Scientist: The site has a tyrosine on a strand, with an isoleucine close by and acidic residues in the surrounding loops. It belongs to a DUF2344 domain-containing protein from unclassified Candidatus Omnitrophota, and the binder is a nanobody, numbered sequentially.

The target, possibly one domain of the protein: MNDIKFPLKVRFYKGNDMRYFSALDLVRVFERALRRTSLPLYFTKGFSPRVKMSFSRALKLGVEGEIEVTFYFTREISADELKGKLSSQLPDGLIMAD

The starting nanobody: QVQLVESGGGLVQAGGSLRLSCAASRRTSQFFYMAWFRQAPGKEREFVAKIRSINDSTTYGDSVKGRFTISRDKGKNTVYLQMDSLKPEDTAVYYCAASDSIKGGDTPEDYKYWGQGTQVTVSS

Predicted starting complex, target first:
């Protein structure tokens, strides 16, 4: 079990159909996308470990906008490496910012 | 690596129509902007049209407004340029371009990825 976690705070733009996704919906989208990468994900502890992530602010439902998410890894990951591996796994309407 | 390949160019009479396609090696949703530029001999590369993938809003150069339409297939790799009411001054090599920057503009310097171009020739 790895207790050391490396946070990476990144921004995404959401639009089109993603405007109507709740925070829980977005967590599921991000978790599925991250699991499709080879990145060394940090998982929560317990019976049903989940990919650890947190949102900086409450989401505005129904509108185009930015979201800020912190992902956690078991080694340091750059924003560039994350972008290169995650972008192809995201649905239409969700794009990682620079 | 990102690759862009244009197709659909050719010779057409004034008043006619053509549809250009740009096939990307990635889904168009991975770019903030995709755009068309054109270059006539001896001239600088001119902005034609762009589409913002996050909301599909479109912007056109003044010389083509009302005649050209940029579009894309959601979830697919292709962007299109429908060119109607063509004029001899539309004769140029047309380039597809893409940007992964939110600050997409209407200058070539705003675009990171480029195709090789397709020739459009409009005869009078």
């Amino acid at each position: 079990m790895n207790d050391i976690k490396f946070p990476l705070k990144v921004r995404f733009y959401k639009g089109n159909d993603m405007r109507y996704f709740s925070a829980l919906d977005l967590v599921r989208v991000f978790e599925r996308a991250l699991r499709r990468t080879s990145l060394p994900l940090y998982f929560t502890k317990g019976f049903s470990p989940r990919v650890k992530m947190s949102f900086s602010r409450a989401l505005k439902l129904g509108v185009e906008g930015e979201i800020e998410v912190t992902f956690y890894f078991t080694r340091e990951i750059s924003a560039d490496e994350l972008k290169g591996k995650l972008s192809s796994q995201l649905p239409d309407g969700l794009i990682m910012a620079d | 690596q990102v690759q862009l390949v244009e197709s659909g160019g050719g010779l057409v009479q004034a008043g006619g129509s053509l549809r250009l396609s740009c096939a990307a090696s990635r889904r168009t949703s991975q770019f903030f902007y995709m755009a068309w530029f054109r270059q006539a001999p001896g001239k600088e590369r001119e902005f034609v049209a762009k589409i913002r993938s996050i909301n599909d809003s479109t912007t056109y150069g003044d010389s083509v407004k009302g005649r050209f339409t940029i579009s894309r297939d959601k979830g697919k790799n292709t962007v299109y340029l429908q060119m109607d009411s063509l004029k001899p001054e539309d004769t140029a090599v047309y380039y597809c371009a893409a940007s992964d920057s939110i600050k997409g503009g209407d200058t070539p310097e705003d675009y990171k990825y480029w195709g090789q171009g397709t020739q459009v020739t409009v005869s009078s």

What holds them together?

Colleague: The structures are computed, as is every verdict on whether binding rises, falls or holds. The binder's Phe32 and Ile54 lie against the target's Tyr13 and Ile95, and its Ile102 also meets Tyr13. Binder Arg52 and Arg72 form salt bridges with target Glu64 and Asp92, respectively. Each variant is compared with the parent, the best design so far.

Scientist: What does Phe32Tyr + Ser53Asn + Ser101His do to the binder?

Colleague: It is predicted to bind worse. No reliable pose emerges, so the new contacts are unknown. In the parent, Ser53 makes a backbone hydrogen bond to target Asn16, and Ser101 grazes target Asp98. Tyrosine adds a polar hydroxyl to the ring beside Tyr13 and Ile95, but any of the replacements could be responsible.

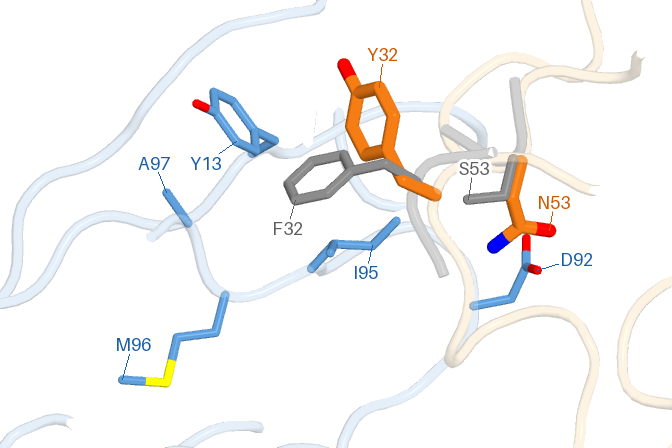
Phe32Tyr and Ser53Asn near target Tyr13, Asp92 and Ile95, with old side chains gray, new ones orange and target residues blue. Dashes in these pictures mark polar contacts in a single prediction; the text counts only contacts that most of the models share.

Scientist: And Arg52Ser + Ile54Thr, in CDR2?

Colleague: The modelled interaction gets far weaker, with no dependable placement. Serine cannot supply the charge that pairs with target Glu64. Threonine is smaller and more polar than Ile54, which covers the target's Tyr13 to Gly15, Gly93 and Ile95. Both losses may matter.

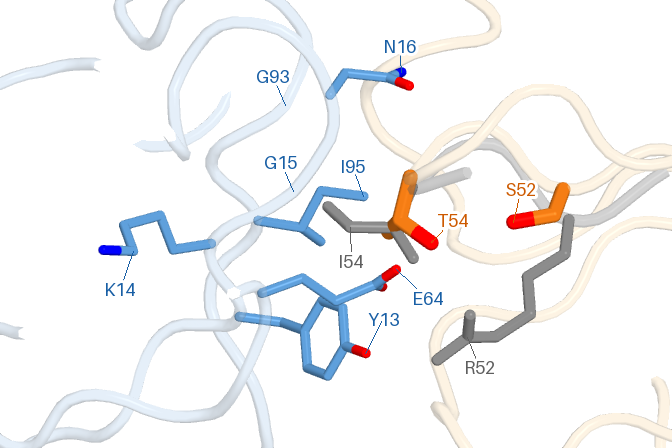
Arg52Ser and Ile54Thr beside target Tyr13, Asn16, Glu64 and Ile95.

Scientist: How about Phe32Tyr + Ile54Val + Asp100Arg?

Colleague: That comes out behind in the prediction, and its pose is uncertain. Asp100 only skims target Lys83 and Asp98. The other replacements alter side chains that share Tyr13 and Ile95, with valine offering less hydrocarbon, so poorer packing is a plausible cause.

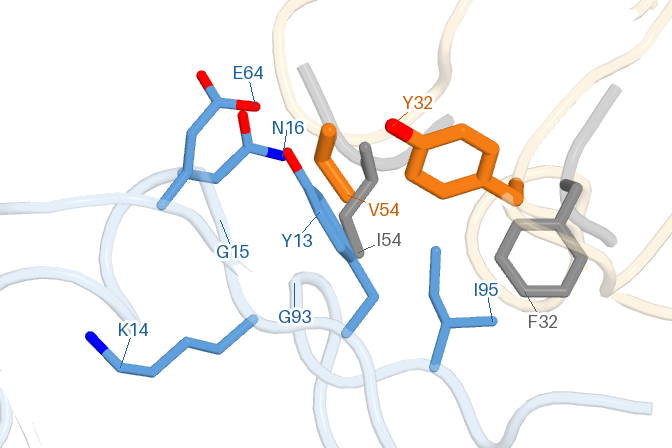
Phe32Tyr and Ile54Val with target Tyr13, Gly15, Gly93 and Ile95.

Scientist: What happens with Arg52Asn + Asn55Ile?

Colleague: It is a much poorer predicted binder, without a trustworthy pose. Both original residues engage target Glu64, Arg52 by a salt bridge and Asn55 by a hydrogen bond. Asparagine is neutral and isoleucine's side chain cannot hydrogen-bond, so that carboxylate probably loses its partners.

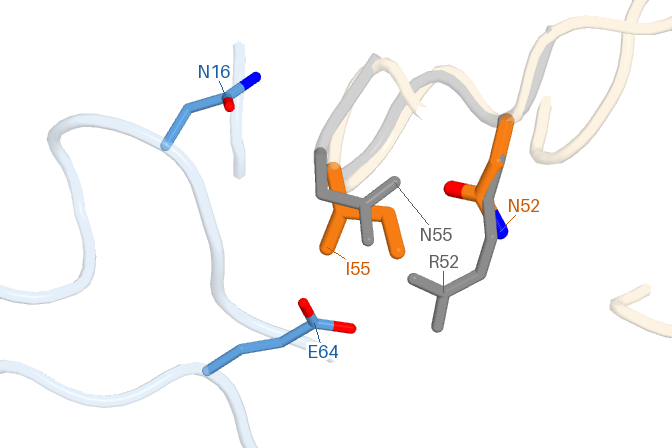
Arg52Asn and Asn55Ile, laid onto the parent's pose, near target Asn16 and Glu64.

Scientist: Where does Phe31Ile + Asp100Asn land?

Colleague: Behind the parent in the prediction, with no settled position on the target. Phe31 only brushes target Ile95, and Asp100 is similarly peripheral, so the contacts don't explain the decline.

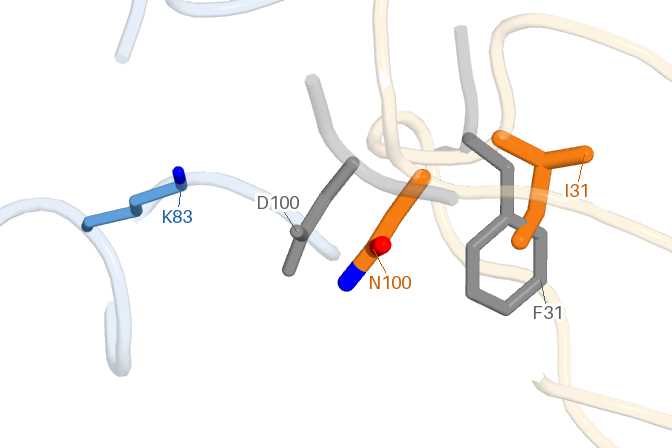
Phe31Ile and Asp100Asn, shown with target Lys83.

Scientist: And Arg27Tyr + Arg52Thr + Asp56Tyr?

Colleague: The modelled interface deteriorates sharply, leaving no credible pose. Arg27 hydrogen-bonds to the backbone of target Ser88 and Leu90, which a tyrosine is unlikely to reproduce. Asp56 hardly reaches target Asn16. The bridge to Glu64 is again impossible, making Arg52 a recurring suspect, though it never changes alone.

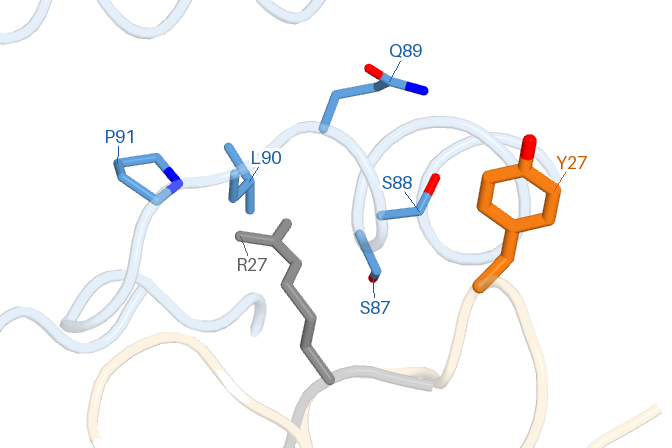
Arg27Tyr, laid onto the parent's pose, beside target Ser87 through Pro91.

Scientist: What about Ser53Arg + Ile54Val?

Colleague: Predicted binding is worse, and the complex cannot be placed with confidence. Both positions make backbone hydrogen bonds with target Asn16. A bulky arginine might disturb that close approach, or valine might leave the neighboring surface underfilled.

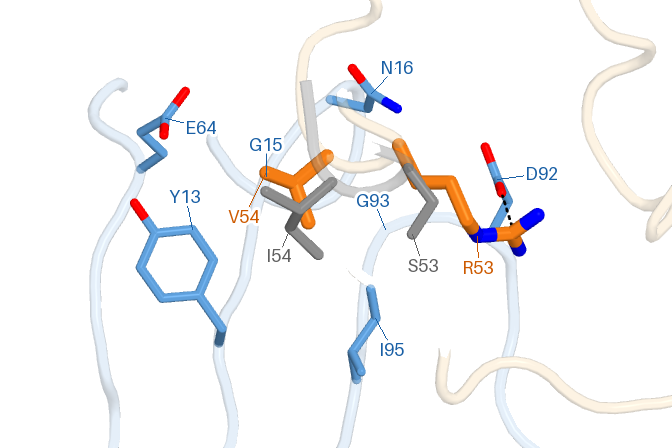
Ser53Arg and Ile54Val near target Tyr13, Asn16, Glu64 and Ile95.

Scientist: How does Gln30Ile + Phe32Tyr fare in CDR1?

Colleague: It falls far behind in the prediction, its pose unresolved. Gln30 rests against target Ser87 and Ser88, a polar surface that may suit a branched hydrocarbon poorly. Tyr32 features in another setback, but always in company, so its own cost is unknown.

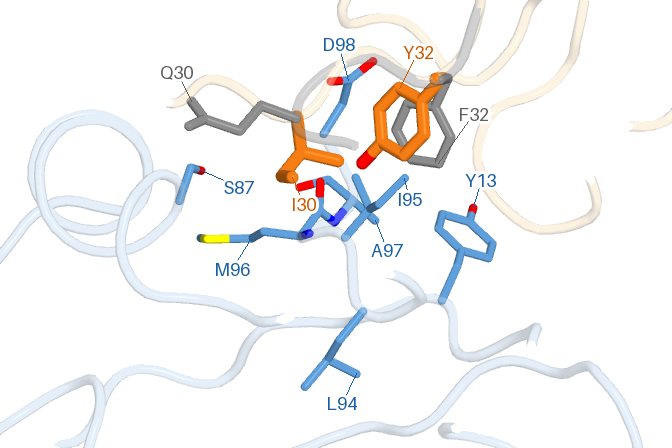
Gln30Ile and Phe32Tyr, laid onto the parent's pose, with target Tyr13, Ser87 and Ile95.

Scientist: And Ser101Arg by itself, in CDR3?

Colleague: Predicted binding is essentially unchanged. Arginine, like serine, makes only glancing contact with target Asp98. Opposite charges are available, but no salt bridge forms, and the parent stays.

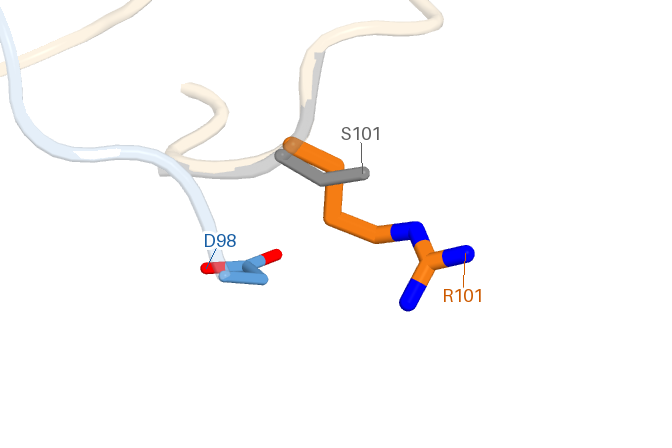
Ser101Arg next to target Asp98.

Scientist: What comes of Ser29Asn + Gln30Asn + Ile54His?

Colleague: The modelled interaction gets weaker. Asn29 trades serine's contact with target Asp92 for a hydrogen bond to the Leu90 backbone. Asn30 bonds to the backbone of target Ser87, and binder Gly75 to Asp92. His54 keeps Tyr13 and Ile95 but loses Lys14, Gly15, Gly93 and the backbone-to-backbone bond with Asn16. The binder's Arg52 bridge and Ser53 hydrogen bond disappear too. The new bonds apparently cannot make up for a loosened CDR2.

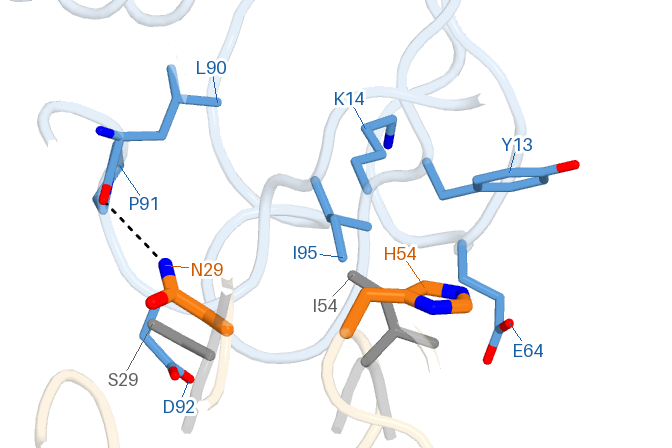
Ser29Asn and Ile54His with target Tyr13, Leu90, Asp92 and Ile95.

Scientist: What does Phe32Trp do?

Colleague: It is a better predicted binder and becomes the parent. Tryptophan meets the same target residues, Tyr13 and Ile95, and its broader ring probably covers them more fully. As the sole replacement, it earns the credit.

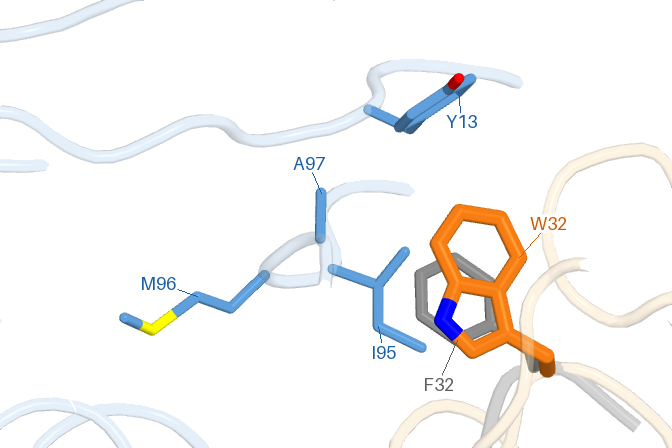
Phe32Trp against target Tyr13, Ile95, Met96 and Ala97.

Scientist: And Ser29Asp on that parent?

Colleague: The modelled interface deteriorates. Aspartate keeps serine's contact with target Asp92 and adds a hydrogen bond to its backbone, but it also brings negative charges together. In this setting, repulsion may outweigh the bond.

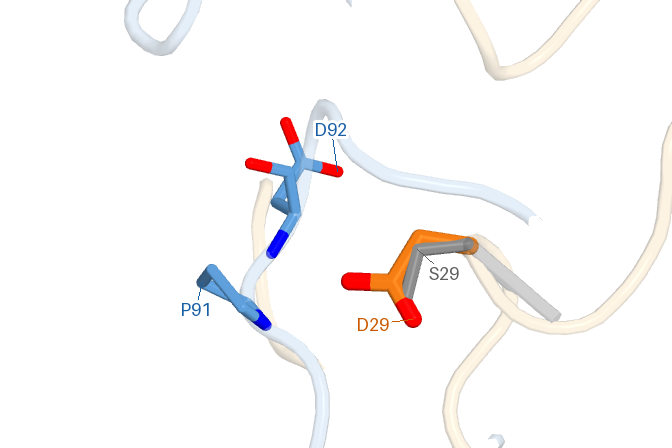
Ser29Asp beside target Pro91 and Asp92.

Scientist: How about Ser101Pro + Ile102Pro?

Colleague: That is predicted to bind far worse, and no convincing pose appears. Ser101 has little contact, but Ile102 leans on target Tyr13. Consecutive prolines restrict the backbone and remove its amide hydrogens, so they may reshape CDR3 as well as sacrificing that packing.

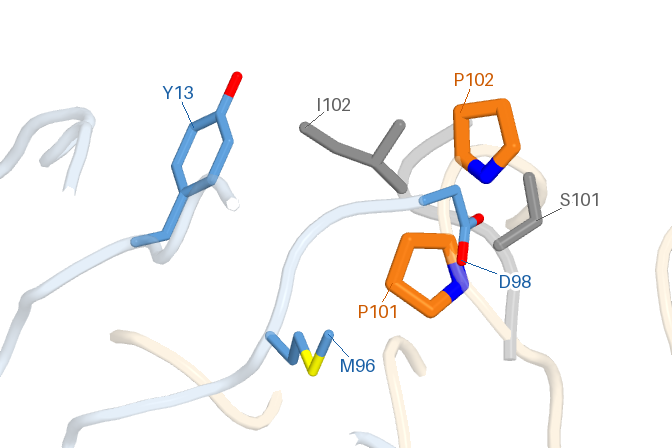
Ser101Pro and Ile102Pro, laid onto the parent's pose, near target Tyr13, Met96 and Asp98.

Scientist: What about Ile54Val + Asp56Trp?

Colleague: The modelled interaction weakens greatly, with the binding position left in doubt. Ile54 in this parent also reaches target Leu94, and valine shortens it. Tryptophan adds bulk where Asp56 scarcely meets target Asn16. Every variant with Val54 has fallen behind, though none isolates it.

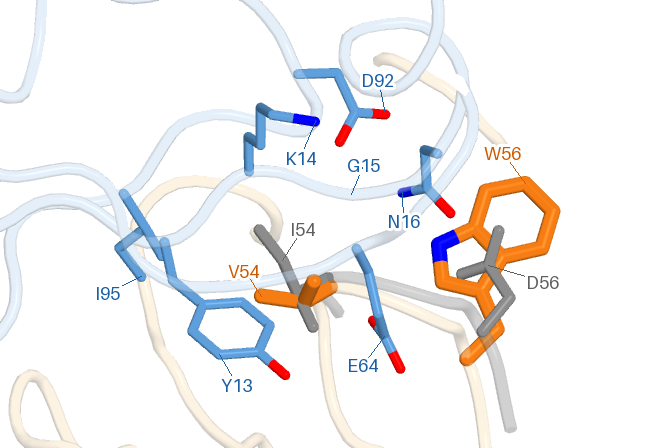
Ile54Val and Asp56Trp near target Tyr13, Asn16, Glu64 and Ile95.

Scientist: And Trp32Phe + Ile54Leu + Asp100Ser?

Colleague: It comes out ahead in the prediction and becomes the parent. The restored Phe32 still meets target Tyr13 and Ile95. Leu54 keeps the backbone-to-backbone bond with Asn16 and most of the packing, giving up Lys14 and Leu94 while gaining Glu64. Ser100 lightly contacts target Lys83 and Asp98, and removes a negative charge near the latter. Leucine's different branching or that charge relief could explain the gain. It doesn't show that phenylalanine beats tryptophan.

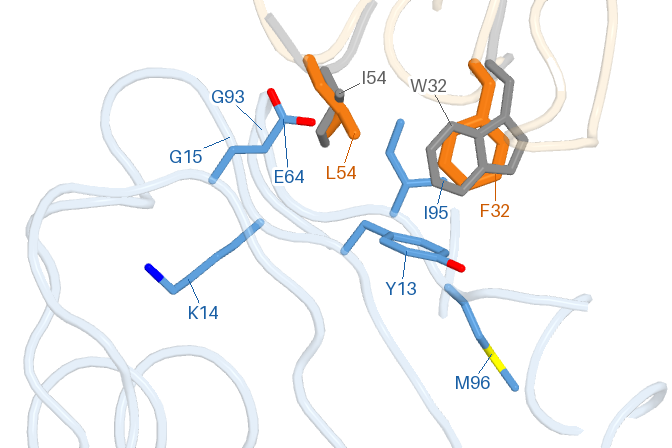
Trp32Phe and Ile54Leu with target Tyr13, Gly15, Glu64, Gly93 and Ile95.

Scientist: Where does Phe32Val + Asn55Gln leave things?

Colleague: Predicted binding is much worse. Val32 still touches target Tyr13 and Ile95, but binder Leu54 loses contact with target Gly93. Position 55 is marginal to Asn16 and Glu64 with either side chain in this background. Losing the ring's area seems the likelier cause, although glutamine may contribute.

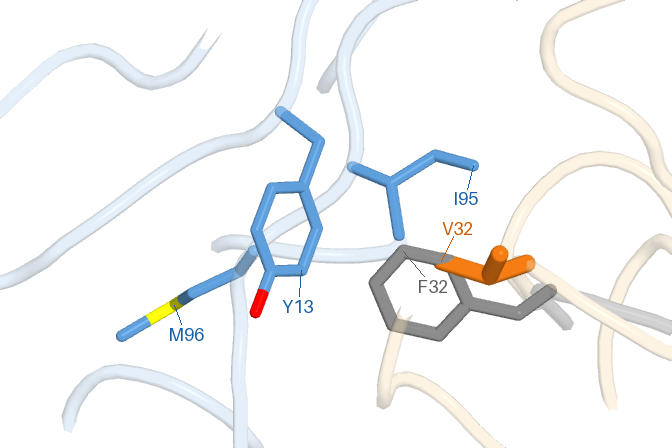
Phe32Val beside target Tyr13, Ile95 and Met96.

Scientist: What happens with Arg27Gly + Phe32Lys?

Colleague: It is a far poorer predicted binder, lacking a reliable pose. Glycine has no side chain to bond with the backbone of target Ser88 and Leu90, and lysine puts a charge where a ring lay against Tyr13 and Ile95. Either could be costly.

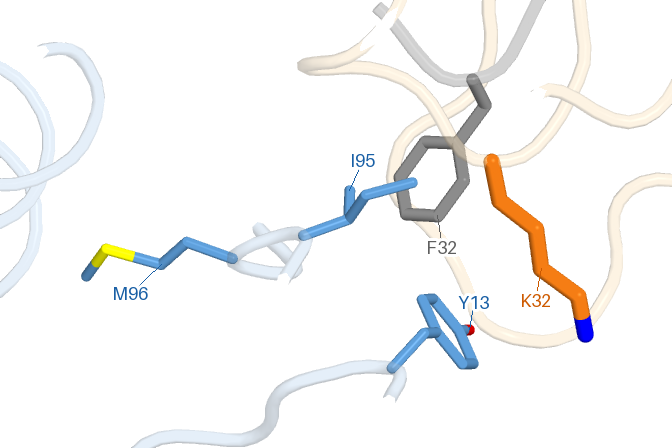
Phe32Lys near target Tyr13, Ile95 and Met96.

Scientist: And Thr28Ile + Ser29Asp?

Colleague: The modelled interface improves, and both replacements are kept. Position 28 has no persistent target contact before or after. Asp29 stays against target Asp92, loses the hydrogen bond serine makes in this parent, and again brings like charges close. However, framework Lys74 of the binder gains a salt bridge to Asp92, which may offset the repulsion. Ser29Asp alone came out behind on a different parent, so the difference could lie in Ile28 or in the background.

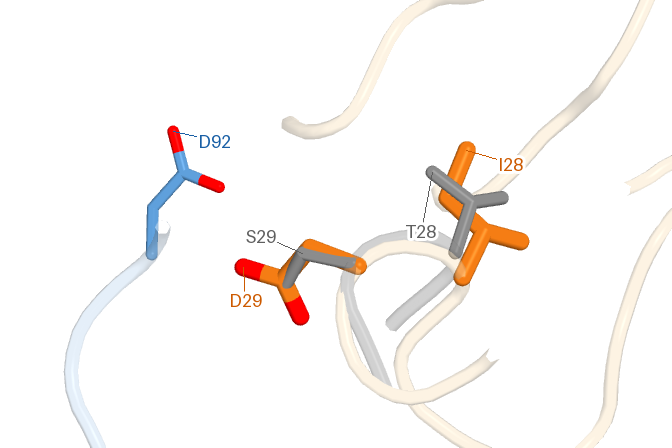
Thr28Ile and Ser29Asp, shown with target Asp92.

Scientist: Which design is best overall?

Colleague: That one, carrying Thr28Ile + Ser29Asp + Ile54Leu + Asp100Ser relative to the start. It is predicted to bind far better than the starting nanobody, with a confidently modelled interface in which Ser100 hydrogen-bonds to target Asp98.

Its sequence: QVQLVESGGGLVQAGGSLRLSCAASRRIDQFFYMAWFRQAPGKEREFVAKIRSLNDSTTYGDSVKGRFTISRDKGKNTVYLQMDSLKPEDTAVYYCAASSSIKGGDTPEDYKYWGQGTQVTVSS

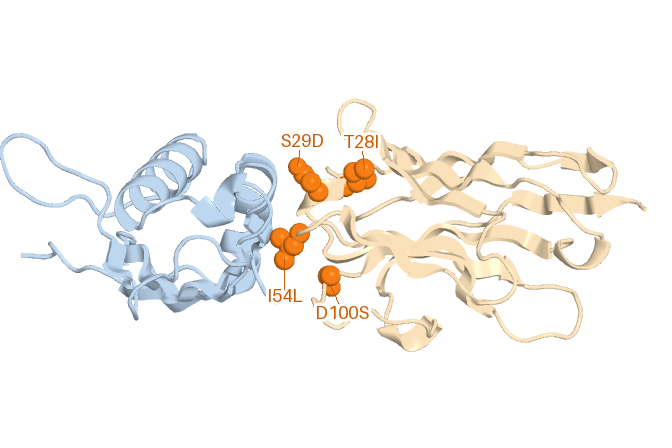
The whole final complex, with the target pale blue, the binder pale orange and side chains that differ from the start as orange spheres.

Scientist: So what does this target want from a binder?

Colleague: The predictions favor hydrophobic cover around the target's Tyr13 and Ile95: phenylalanine or tryptophan at binder position 32, leucine or isoleucine at 54, and isoleucine at 102. Around that, they favor a CDR2 backbone bonded to target Asn16, Arg52 paired with target Glu64, Arg27 reaching the Ser88 and Leu90 backbone, and a positive framework partner for target Asp92. Neutral serine at binder position 100 appears compatible with target Asp98.

They disfavor variants with tyrosine, valine or lysine at 32, smaller or polar residues at 54, no arginine at 52, or paired prolines in CDR3, though all of that evidence comes from combined replacements. An acid beside target Asp92 is a risk, favored here only in a design where a lysine also pairs with that residue.